User: How can a nanobody grip a site where exposed hydrocarbon side chains sit right beside polar and charged groups? The protein in question is a DUF3892 domain-containing protein from Microbacteriaceae.

Target: MADYAVTGVTKDDDGDIVEVCGPWGKVSLVTAVQLLRIGSTFYVPLKNNRRADITEVRGTNRPYLRTNWDGTTKNNLEELDPC

Starting nanobody: QVQLQESGGGLVQAGGSLRLSCAASGGTSSIYLMAWFRQAPGKAREFAAGIFLEDSFMDYEDSVKGRFTISRDNAKNTMYLQMNSLKPEDTAVYYCAAWASTSGDLYDLLDSEIYWGKGTQVTVSS

Predicted starting complex, target first:
């Protein structure tokens, strides 16, 4: 499976992420979660060749995505440009 | 119960092309991912290409990217693998696979059933 750099997100009217995208294209949240569960990886590129890995968090109603803590209070996913 | 039948394998010279087909039948409405795996002699079965049915996102193993194209005909419940610029190292048995949800929840892959075809031989001569 592949390792996908995420450079943008699409949010719904409630501010929830429903798509992620990068140089490789765009996928819905459903497909991103499916890809994670079968062994593909996603990350947000950071400066100095670093990365914040993206993980699935299973909520009561639906899963959502978050980055691993990178030593800051920033939410690396939430601050990306729109797809 | 999903059944998968591969076809289109055969012998081809290096640089040639083949198109594999995988016809799905049975309870196909819950399928969310179809894929091709391959197994070379003496090696483990490895992912080659996959297609996610919700948004048609396509994923490829690096060694086939740019040479293989996965596609699907929803009306026929058939997935295809167009294999171009074939190399001897592409020689393998190619298996069709399908993931079907048993829970109706598109996110709950742990309750999925995985169905496999019997495989079709592809041999690429040098």
């Amino acid at each position: 499976m592949a390792d996908y750099a995420v450079t943008g997100v699409t949010k719904d009217d409630d501010g929830d992420i429903v798509e992620v995208c990068g140089p490789w294209g765009k996928v819905s949240l459903v497909t991103a979660v499916q890809l994670l569960r079968i062994g593909s990886t996603f990350y947000v590129p950071l400066k100095n060749n670093r990365r914040a890995d993206i993980t699935e968090v299973r909520g009561t109603n639906r899963p959502y995505l978050r980055t691993n803590w990178d030593g800051t209070t920033k939410n690396n996913l939430e601050e990306l440009d729109p797809c | 119960q999903v059944q998968l039948q591969e076809s289109g394998g055969g012998l081809v010279q290096a640089g040639g092309s083949l198109r594999l087909s995988c016809a799905a039948s049975g309870g196909t409405s819950s399928i969310y991912l179809m894929a091709w795996f391959r197994q070379a002699p003496g090696k483990a079965r490895e992912f080659a290409a996959g297609i996610f049915l919700e948004d048609s996102f396509m994923d490829y193993e690096d060694s086939v990217k740019g040479r293989f194209t996965i596609s699907r005909d929803n009306a026929k419940n058939t997935m295809y693998l167009q294999m171009n610029s074939l190399k001897p190292e592409d020689t393998a048995v190619y298996y069709c696979a399908a993931w079907a949800s048993t829970s109706g929840d598109l996110y709950d892959l742990l309750d999925s059933e995985i169905y496999w075809g019997k495989g079709t031989q592809v041999t690429v001569s040098s």

Model: It has to cover the nonpolar patches while offering partners to any polar groups it buries. The site centers on a target helix bearing Val30, Thr31, Val33, Gln34, Leu35, Arg37 and Ile38, with Tyr4, Val27 and Ser28 on nearby strands. All structures and binding effects here are computed estimates, with no experimental test behind them.

Substitutions are in the nanobody, numbered sequentially along its chain. Each variant is compared with the reference, the best design so far.

User: What does D55L/L110D do?

Model: It is expected to hurt. Asp55 in CDR2 hydrogen-bonds to target Thr31 and the backbone of Ser28, which a leucine side chain cannot do. Leu110 in CDR3 only grazes target Arg58. The variant has no reliable pose, so blaming the lost bonds is an inference.

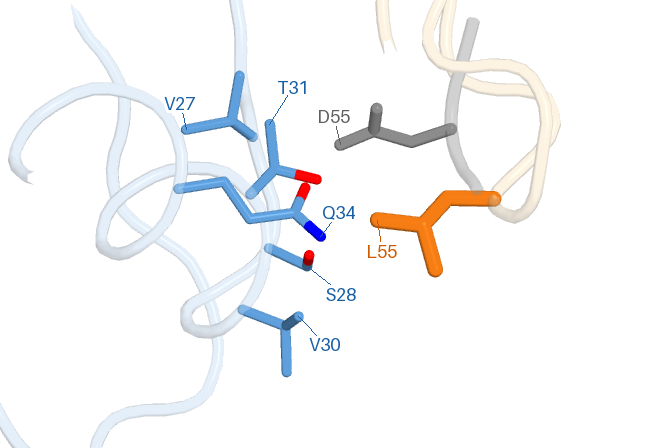
D55L near target Ser28 and Thr31, with the old side chain gray, the new one orange and target residues blue. The close-ups each come from a single predicted structure, whose polar contacts are dashed; some don't hold up in repeat predictions, and the text doesn't count them.

User: And E54L/F57L/Y107R?

Model: This is predicted to destabilize the complex. In the reference, Glu54 hydrogen-bonds to target Ser28, Phe57 rests against target Tyr4, Trp24, Val27, Thr31 and Leu35, and Tyr107 covers target Leu29, Val30, Val33 and Pro63. Losing aromatic surface may matter, but the variant's placement is too uncertain to tell.

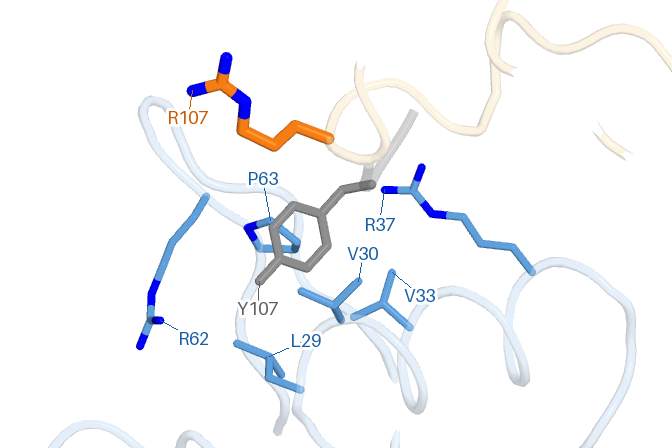
Y107R, overlaid on the earlier pose, near target Val30, Val33 and Arg37.

User: What about E54V alone?

Model: E54V is expected to help and becomes the reference. Position 54 in CDR2 trades its hydrogen bond to target Ser28 for packing against target Val30. Binder Asp55 gains a bond to Ser28, while binder Leu109 loses contact with target Gln34. Valine plausibly suits its nonpolar neighbor and removes a negative charge next to Asp55.

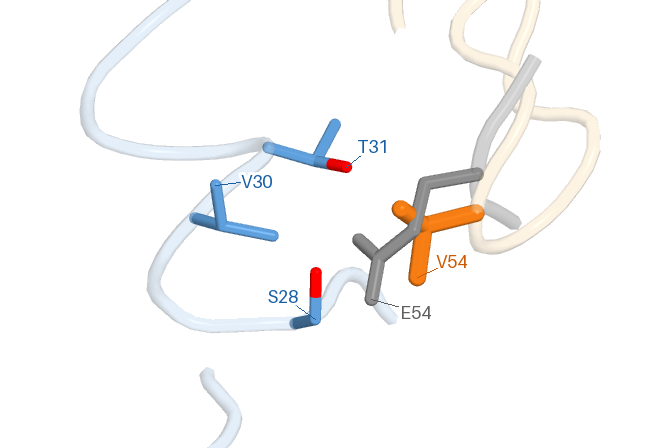
E54V beside target Ser28, Val30 and Thr31.

User: How does D55P/D59N/L109F fare?

Model: It is predicted to be very harmful, with no dependable pose. Proline cannot reproduce Asp55's hydrogen bonds and constrains the loop. Asparagine may alter Asp59's bonds to target Tyr4 and Ser40, and phenylalanine adds bulk where Leu109 meets target Val30 and Val33. Their effects cannot be separated.

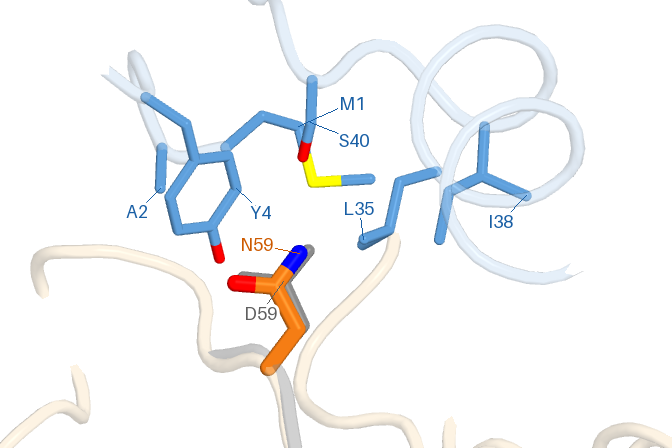
D59N, overlaid on the earlier pose, near target Tyr4, Leu35 and Ser40.

User: Suppose the variant is F57L/D59I/L109M.

Model: That is expected to hurt badly. Leucine offers less surface than Phe57 to the patch around target Trp24, isoleucine cannot make Asp59's hydrogen bonds, and methionine is more flexible than Leu109. Any could contribute, and the model finds no convincing arrangement.

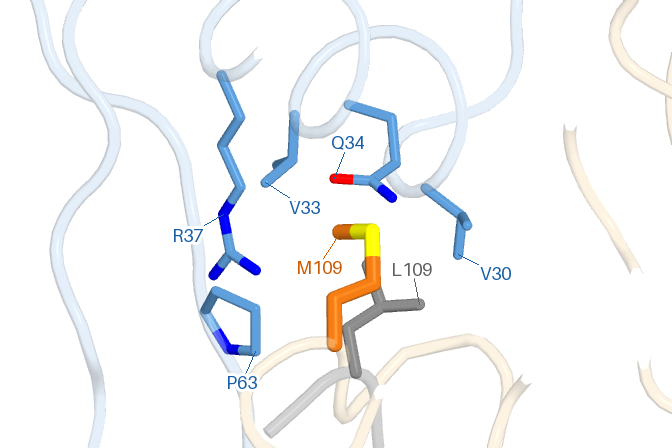
L109M near target Val30, Val33 and Gln34.

User: What happens with S103T/Y107S in CDR3?

Model: The pair is predicted to destabilize the complex greatly, leaving its geometry unresolved. Ser103 has no lasting target contact, and Tyr107 in this reference leans on target Arg62. Those limited contacts do not explain so large an effect.

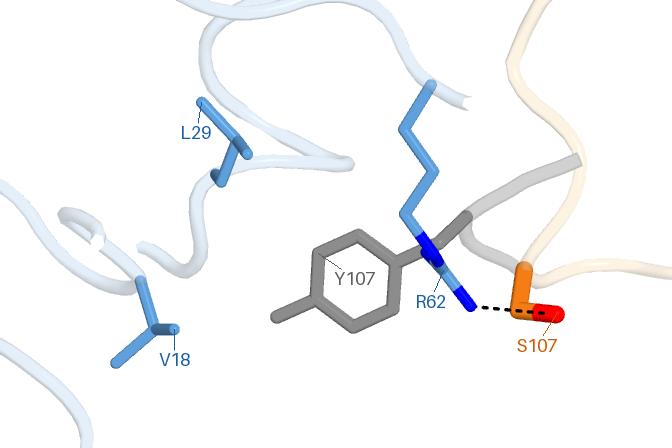
Y107S near target Leu29 and Arg62.

User: And F52L/D59E/L110V?

Model: It is predicted to be harmful. Phe52 in CDR2 lies across target Thr31, Gln34, Leu35 and Ile38, and leucine may cover that helix face less well. Glutamate keeps Asp59's charge but changes its reach, while Leu110 is peripheral. With no trustworthy pose, the cause remains open.

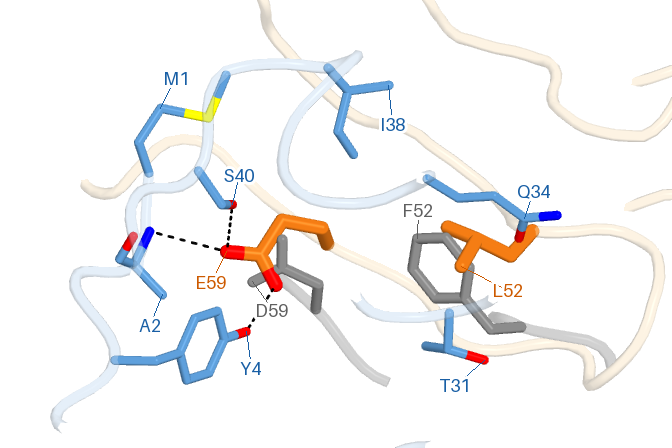
D59E and F52L near target Tyr4, Gln34, Ile38 and Ser40.

User: Does L33Y/F52Y/Y107E change things?

Model: It is expected to hurt, and the binder cannot be placed reliably. Leu33 in CDR1 only brushes target Gln34, and Tyr107 loses the ring that meets target Arg62. Tyrosine at 52 keeps its ring but may bury a hydroxyl without a partner.

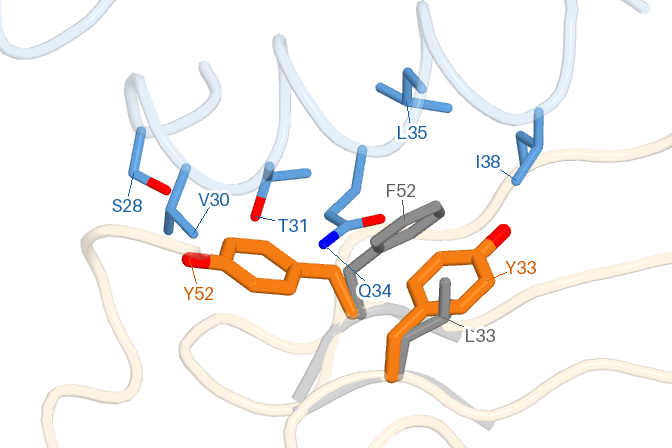
F52Y and L33Y, overlaid on the earlier pose, near target Thr31, Gln34 and Ile38.

User: What does L109R do by itself?

Model: L109R is predicted to be very harmful. Leu109 sits against target Val30 and Val33, and the arginine variant has no credible pose. A positive charge probably suits neither those valines nor nearby target Arg37.

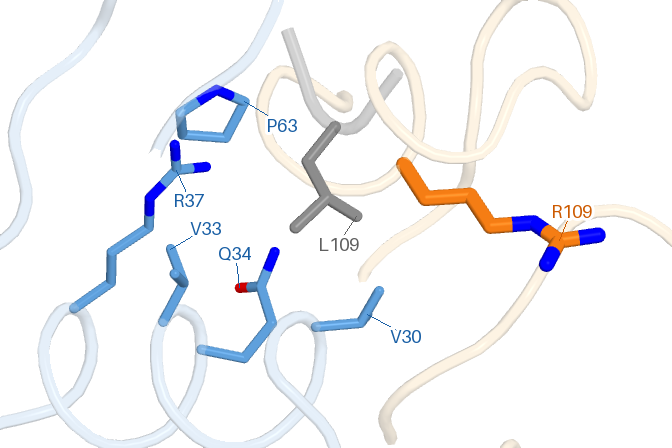
L109R near target Val30, Val33 and Arg37.

User: How about D55I/F57W/Y107E?

Model: A large destabilization of the complex is predicted, with no settled binding mode. Isoleucine gives up Asp55's bonds to target Ser28 and Thr31, tryptophan may crowd the space Phe57 fills, and glutamate replaces the ring against target Arg62. None is isolated.

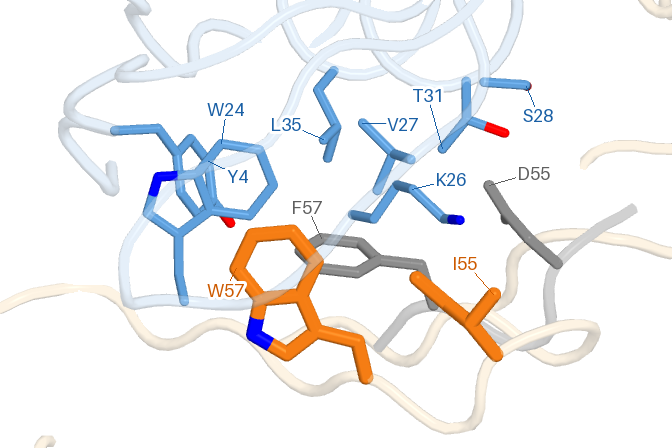
F57W and D55I near target Trp24, Val27, Ser28 and Thr31.

User: And W99Y/L110D?

Model: This pair is predicted to stabilize the complex and is carried forward. In CDR3, Trp99 grazes target Ile38, whereas Tyr99 makes no persistent contact. Leu110 only skims a target loop, but Asp110 forms a salt bridge with target Arg58. That is a plausible source of the gain, though unproven. It also suggests that D55L was the liability in D55L/L110D.

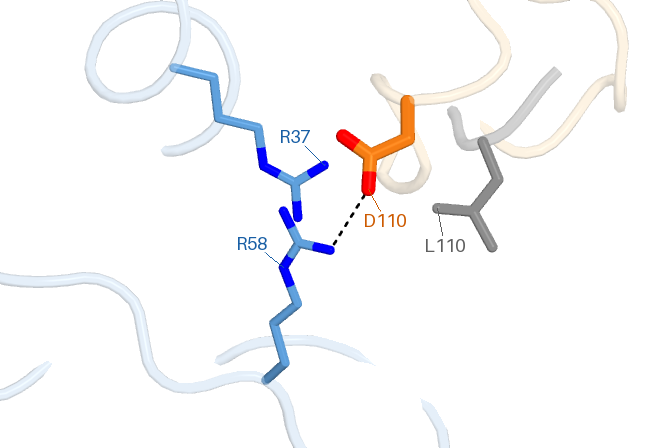
L110D near target Arg37 and Arg58, with the old binder overlaid on the new pose.

User: What comes of Y32S/Y99W/D105N?

Model: It is expected to help, giving a new reference. In CDR1, Tyr32's packing against target Gln34 becomes a hydrogen bond from Ser32. The restored Trp99 rests on target Ile38, and position 105 stays clear of the target. Binder Asp55 gains packing with target Val27 and Ser28, while binder Tyr107 leaves target Leu29 and Pro63. Both Ser32 and Trp99 may contribute.

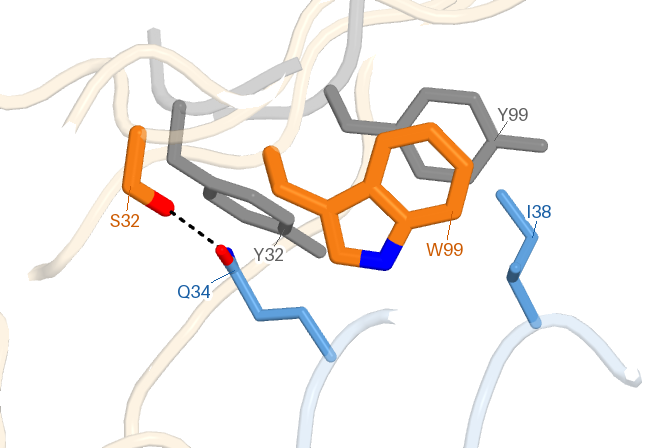
Y32S and Y99W beside target Gln34 and Ile38.

User: What about D59I/Y107D?

Model: That is expected to hurt considerably. Ile59 still touches target Leu35 but loses Asp59's hydrogen bonds to target Tyr4 and Ser40. Asp107 only skims target Val30, which Tyr107 packs against. Binder Phe47 and Phe52 also lose target Ile38, so the binder may shift without its polar anchor.

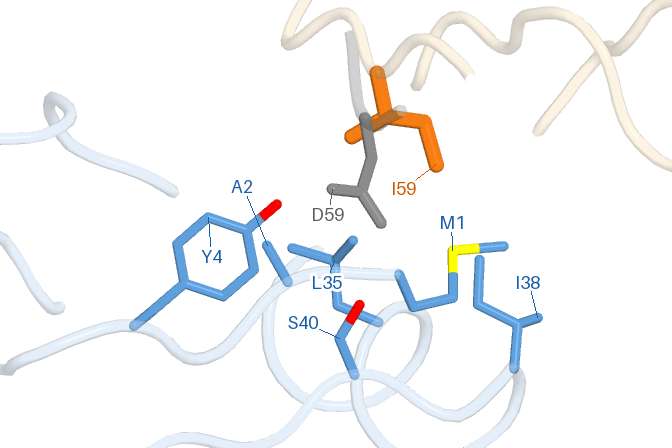
D59I near target Tyr4, Leu35 and Ser40.

User: And L109F on its own?

Model: It is predicted to be harmless, with no clear gain, so Leu109 stays. Leucine contacts target Val30, Val33 and Gln34. Phenylalanine contacts Val33, Gln34 and Arg37, while binder Leu106 takes up Val30. This position seems to accept another nonpolar shape.

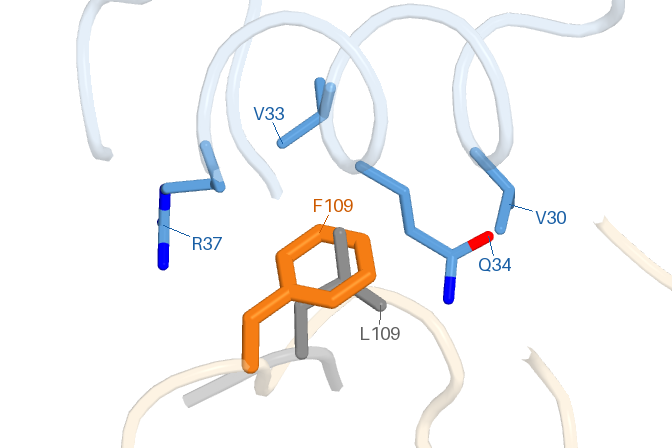
L109F beside target Val30, Val33, Gln34 and Arg37.

User: How does S32Y/F52I/Y107D compare?

Model: It is predicted to be severely harmful, with no reliable pose. It removes Ser32's bond to target Gln34, Phe52's ring on the helix and Tyr107's ring on target Val30. Earlier references carry Tyr32, so reverting it seems unlikely to explain everything.

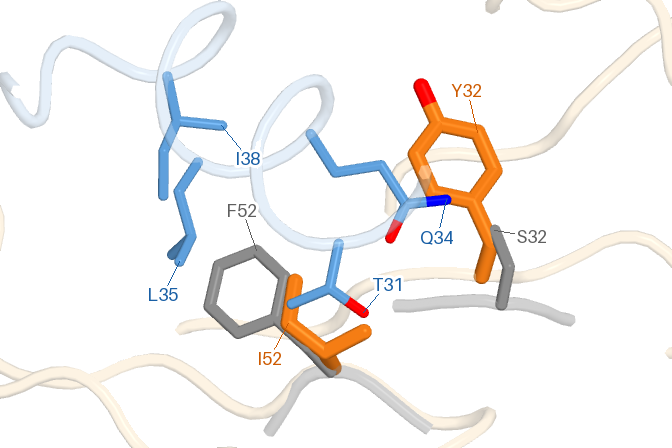
F52I and S32Y near target Thr31, Gln34, Leu35 and Ile38.

User: What does M58L/Y107D/S112V do?

Model: It is predicted to stabilize the complex and becomes the reference. Leu58 lightly touches target Tyr4, where Met58 has no regular contact. Asp107 packs against target Val30 as Tyr107 does, and position 112 remains off the interface. These contacts do not explain the gain. Still, Y107D is tolerated here, which points toward its companion substitutions in the earlier losses.

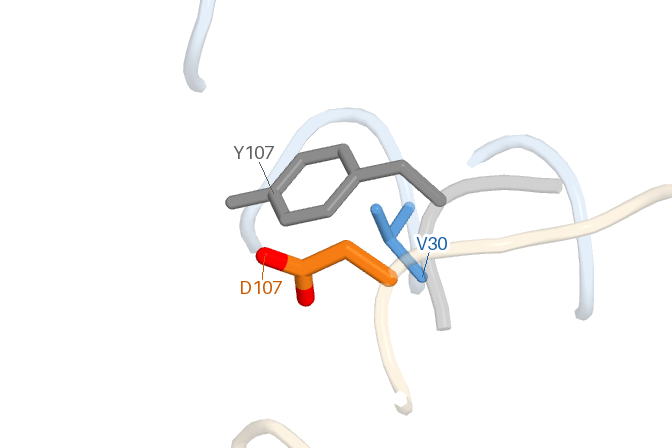
Y107D beside target Val30.

User: And F52R/D55G/L109V?

Model: It is expected to hurt greatly. Arginine puts a charge where Phe52 meets target Leu35 and Ile38, glycine removes Asp55's carboxylate, and valine shortens Leu109, which now reaches target Val30, Val33, Gln34 and Pro63. The pose is uncertain, and all are plausible causes.

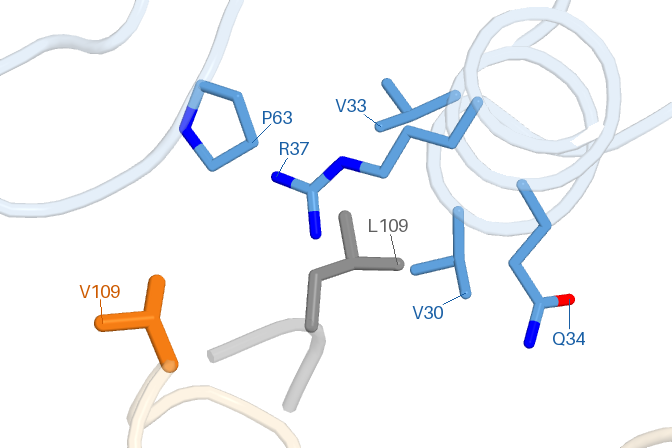
L109V, overlaid on the earlier pose, near target Val30, Val33 and Pro63.

User: What about F57I/L58W?

Model: The complex is predicted to be strongly destabilized and has no well-defined pose. Isoleucine may fit poorly where Phe57 meets target Tyr4, Trp24, Val27 and Leu35. Tryptophan also adds bulk where Leu58 only grazes Tyr4.

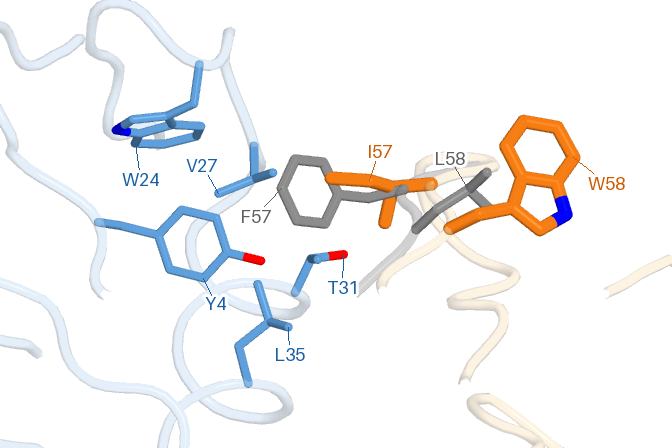
F57I and L58W near target Tyr4, Trp24, Val27 and Leu35.

User: And S32A?

Model: S32A is predicted to be very harmful. Ser32 hydrogen-bonds to target Gln34, which Ala32 hardly reaches. Binder Phe37 also loses target Ile38, and binder Asp55 loses target Val27. Alanine offers neither serine's hydroxyl nor tyrosine's packing, suggesting that this position needs a firm contact with Gln34.

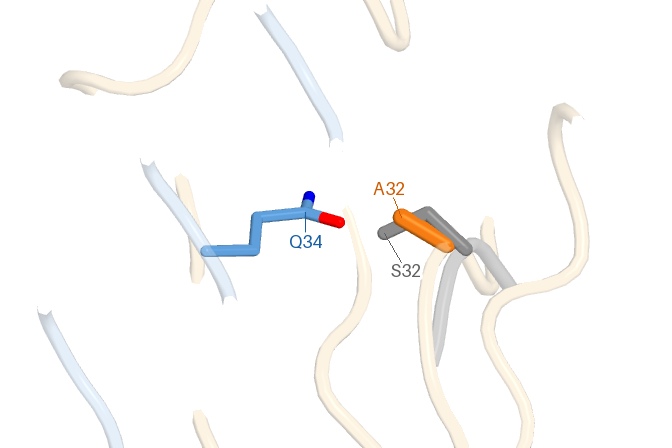
S32A beside target Gln34.

User: Which design comes out best, and what does this target want?

Model: The best carries Y32S/E54V/M58L/D105N/Y107D/L110D/S112V and is predicted to be far better than the start, with a confidently modeled interface.

Final nanobody: QVQLQESGGGLVQAGGSLRLSCAASGGTSSISLMAWFRQAPGKAREFAAGIFLVDSFLDYEDSVKGRFTISRDNAKNTMYLQMNSLKPEDTAVYYCAAWASTSGNLDDLDDVEIYWGKGTQVTVSS

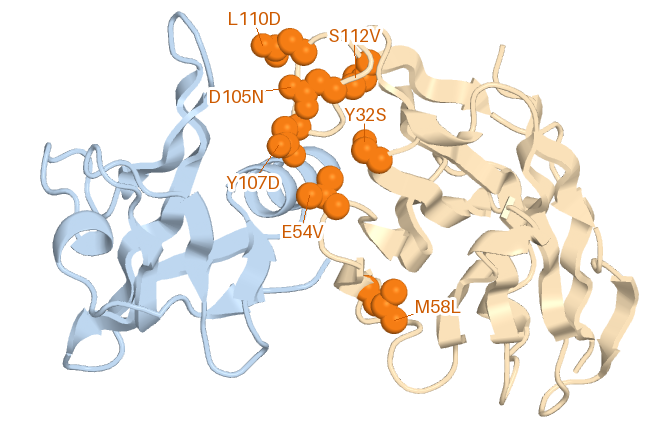
The final complex, with the target pale blue, the binder pale orange and side chains that differ from the start as orange spheres.

The predictions favor an aromatic core: binder Phe52 on the target helix, Phe57 on the patch around target Tyr4 and Trp24, and Phe37, Phe47 and Trp99 around target Ile38. They favor short polar side chains beside it, with binder Ser32 bonding to target Gln34, Asp55 to target Ser28 and Thr31, and Asp59 to target Tyr4 and Ser40.

Binder position 109 appears to need a sizable nonpolar group, leucine or phenylalanine, against target Val33, and valine is preferred to glutamate at 54. Aspartate at 110 can pair with a target arginine, Arg37 in the final model, while position 107 need not be aromatic.

The clearest things to avoid are arginine at 109 and alanine at 32. The predictions also disfavor replacing Phe52, Asp55, Phe57 or Asp59, although that evidence comes only from combined substitutions.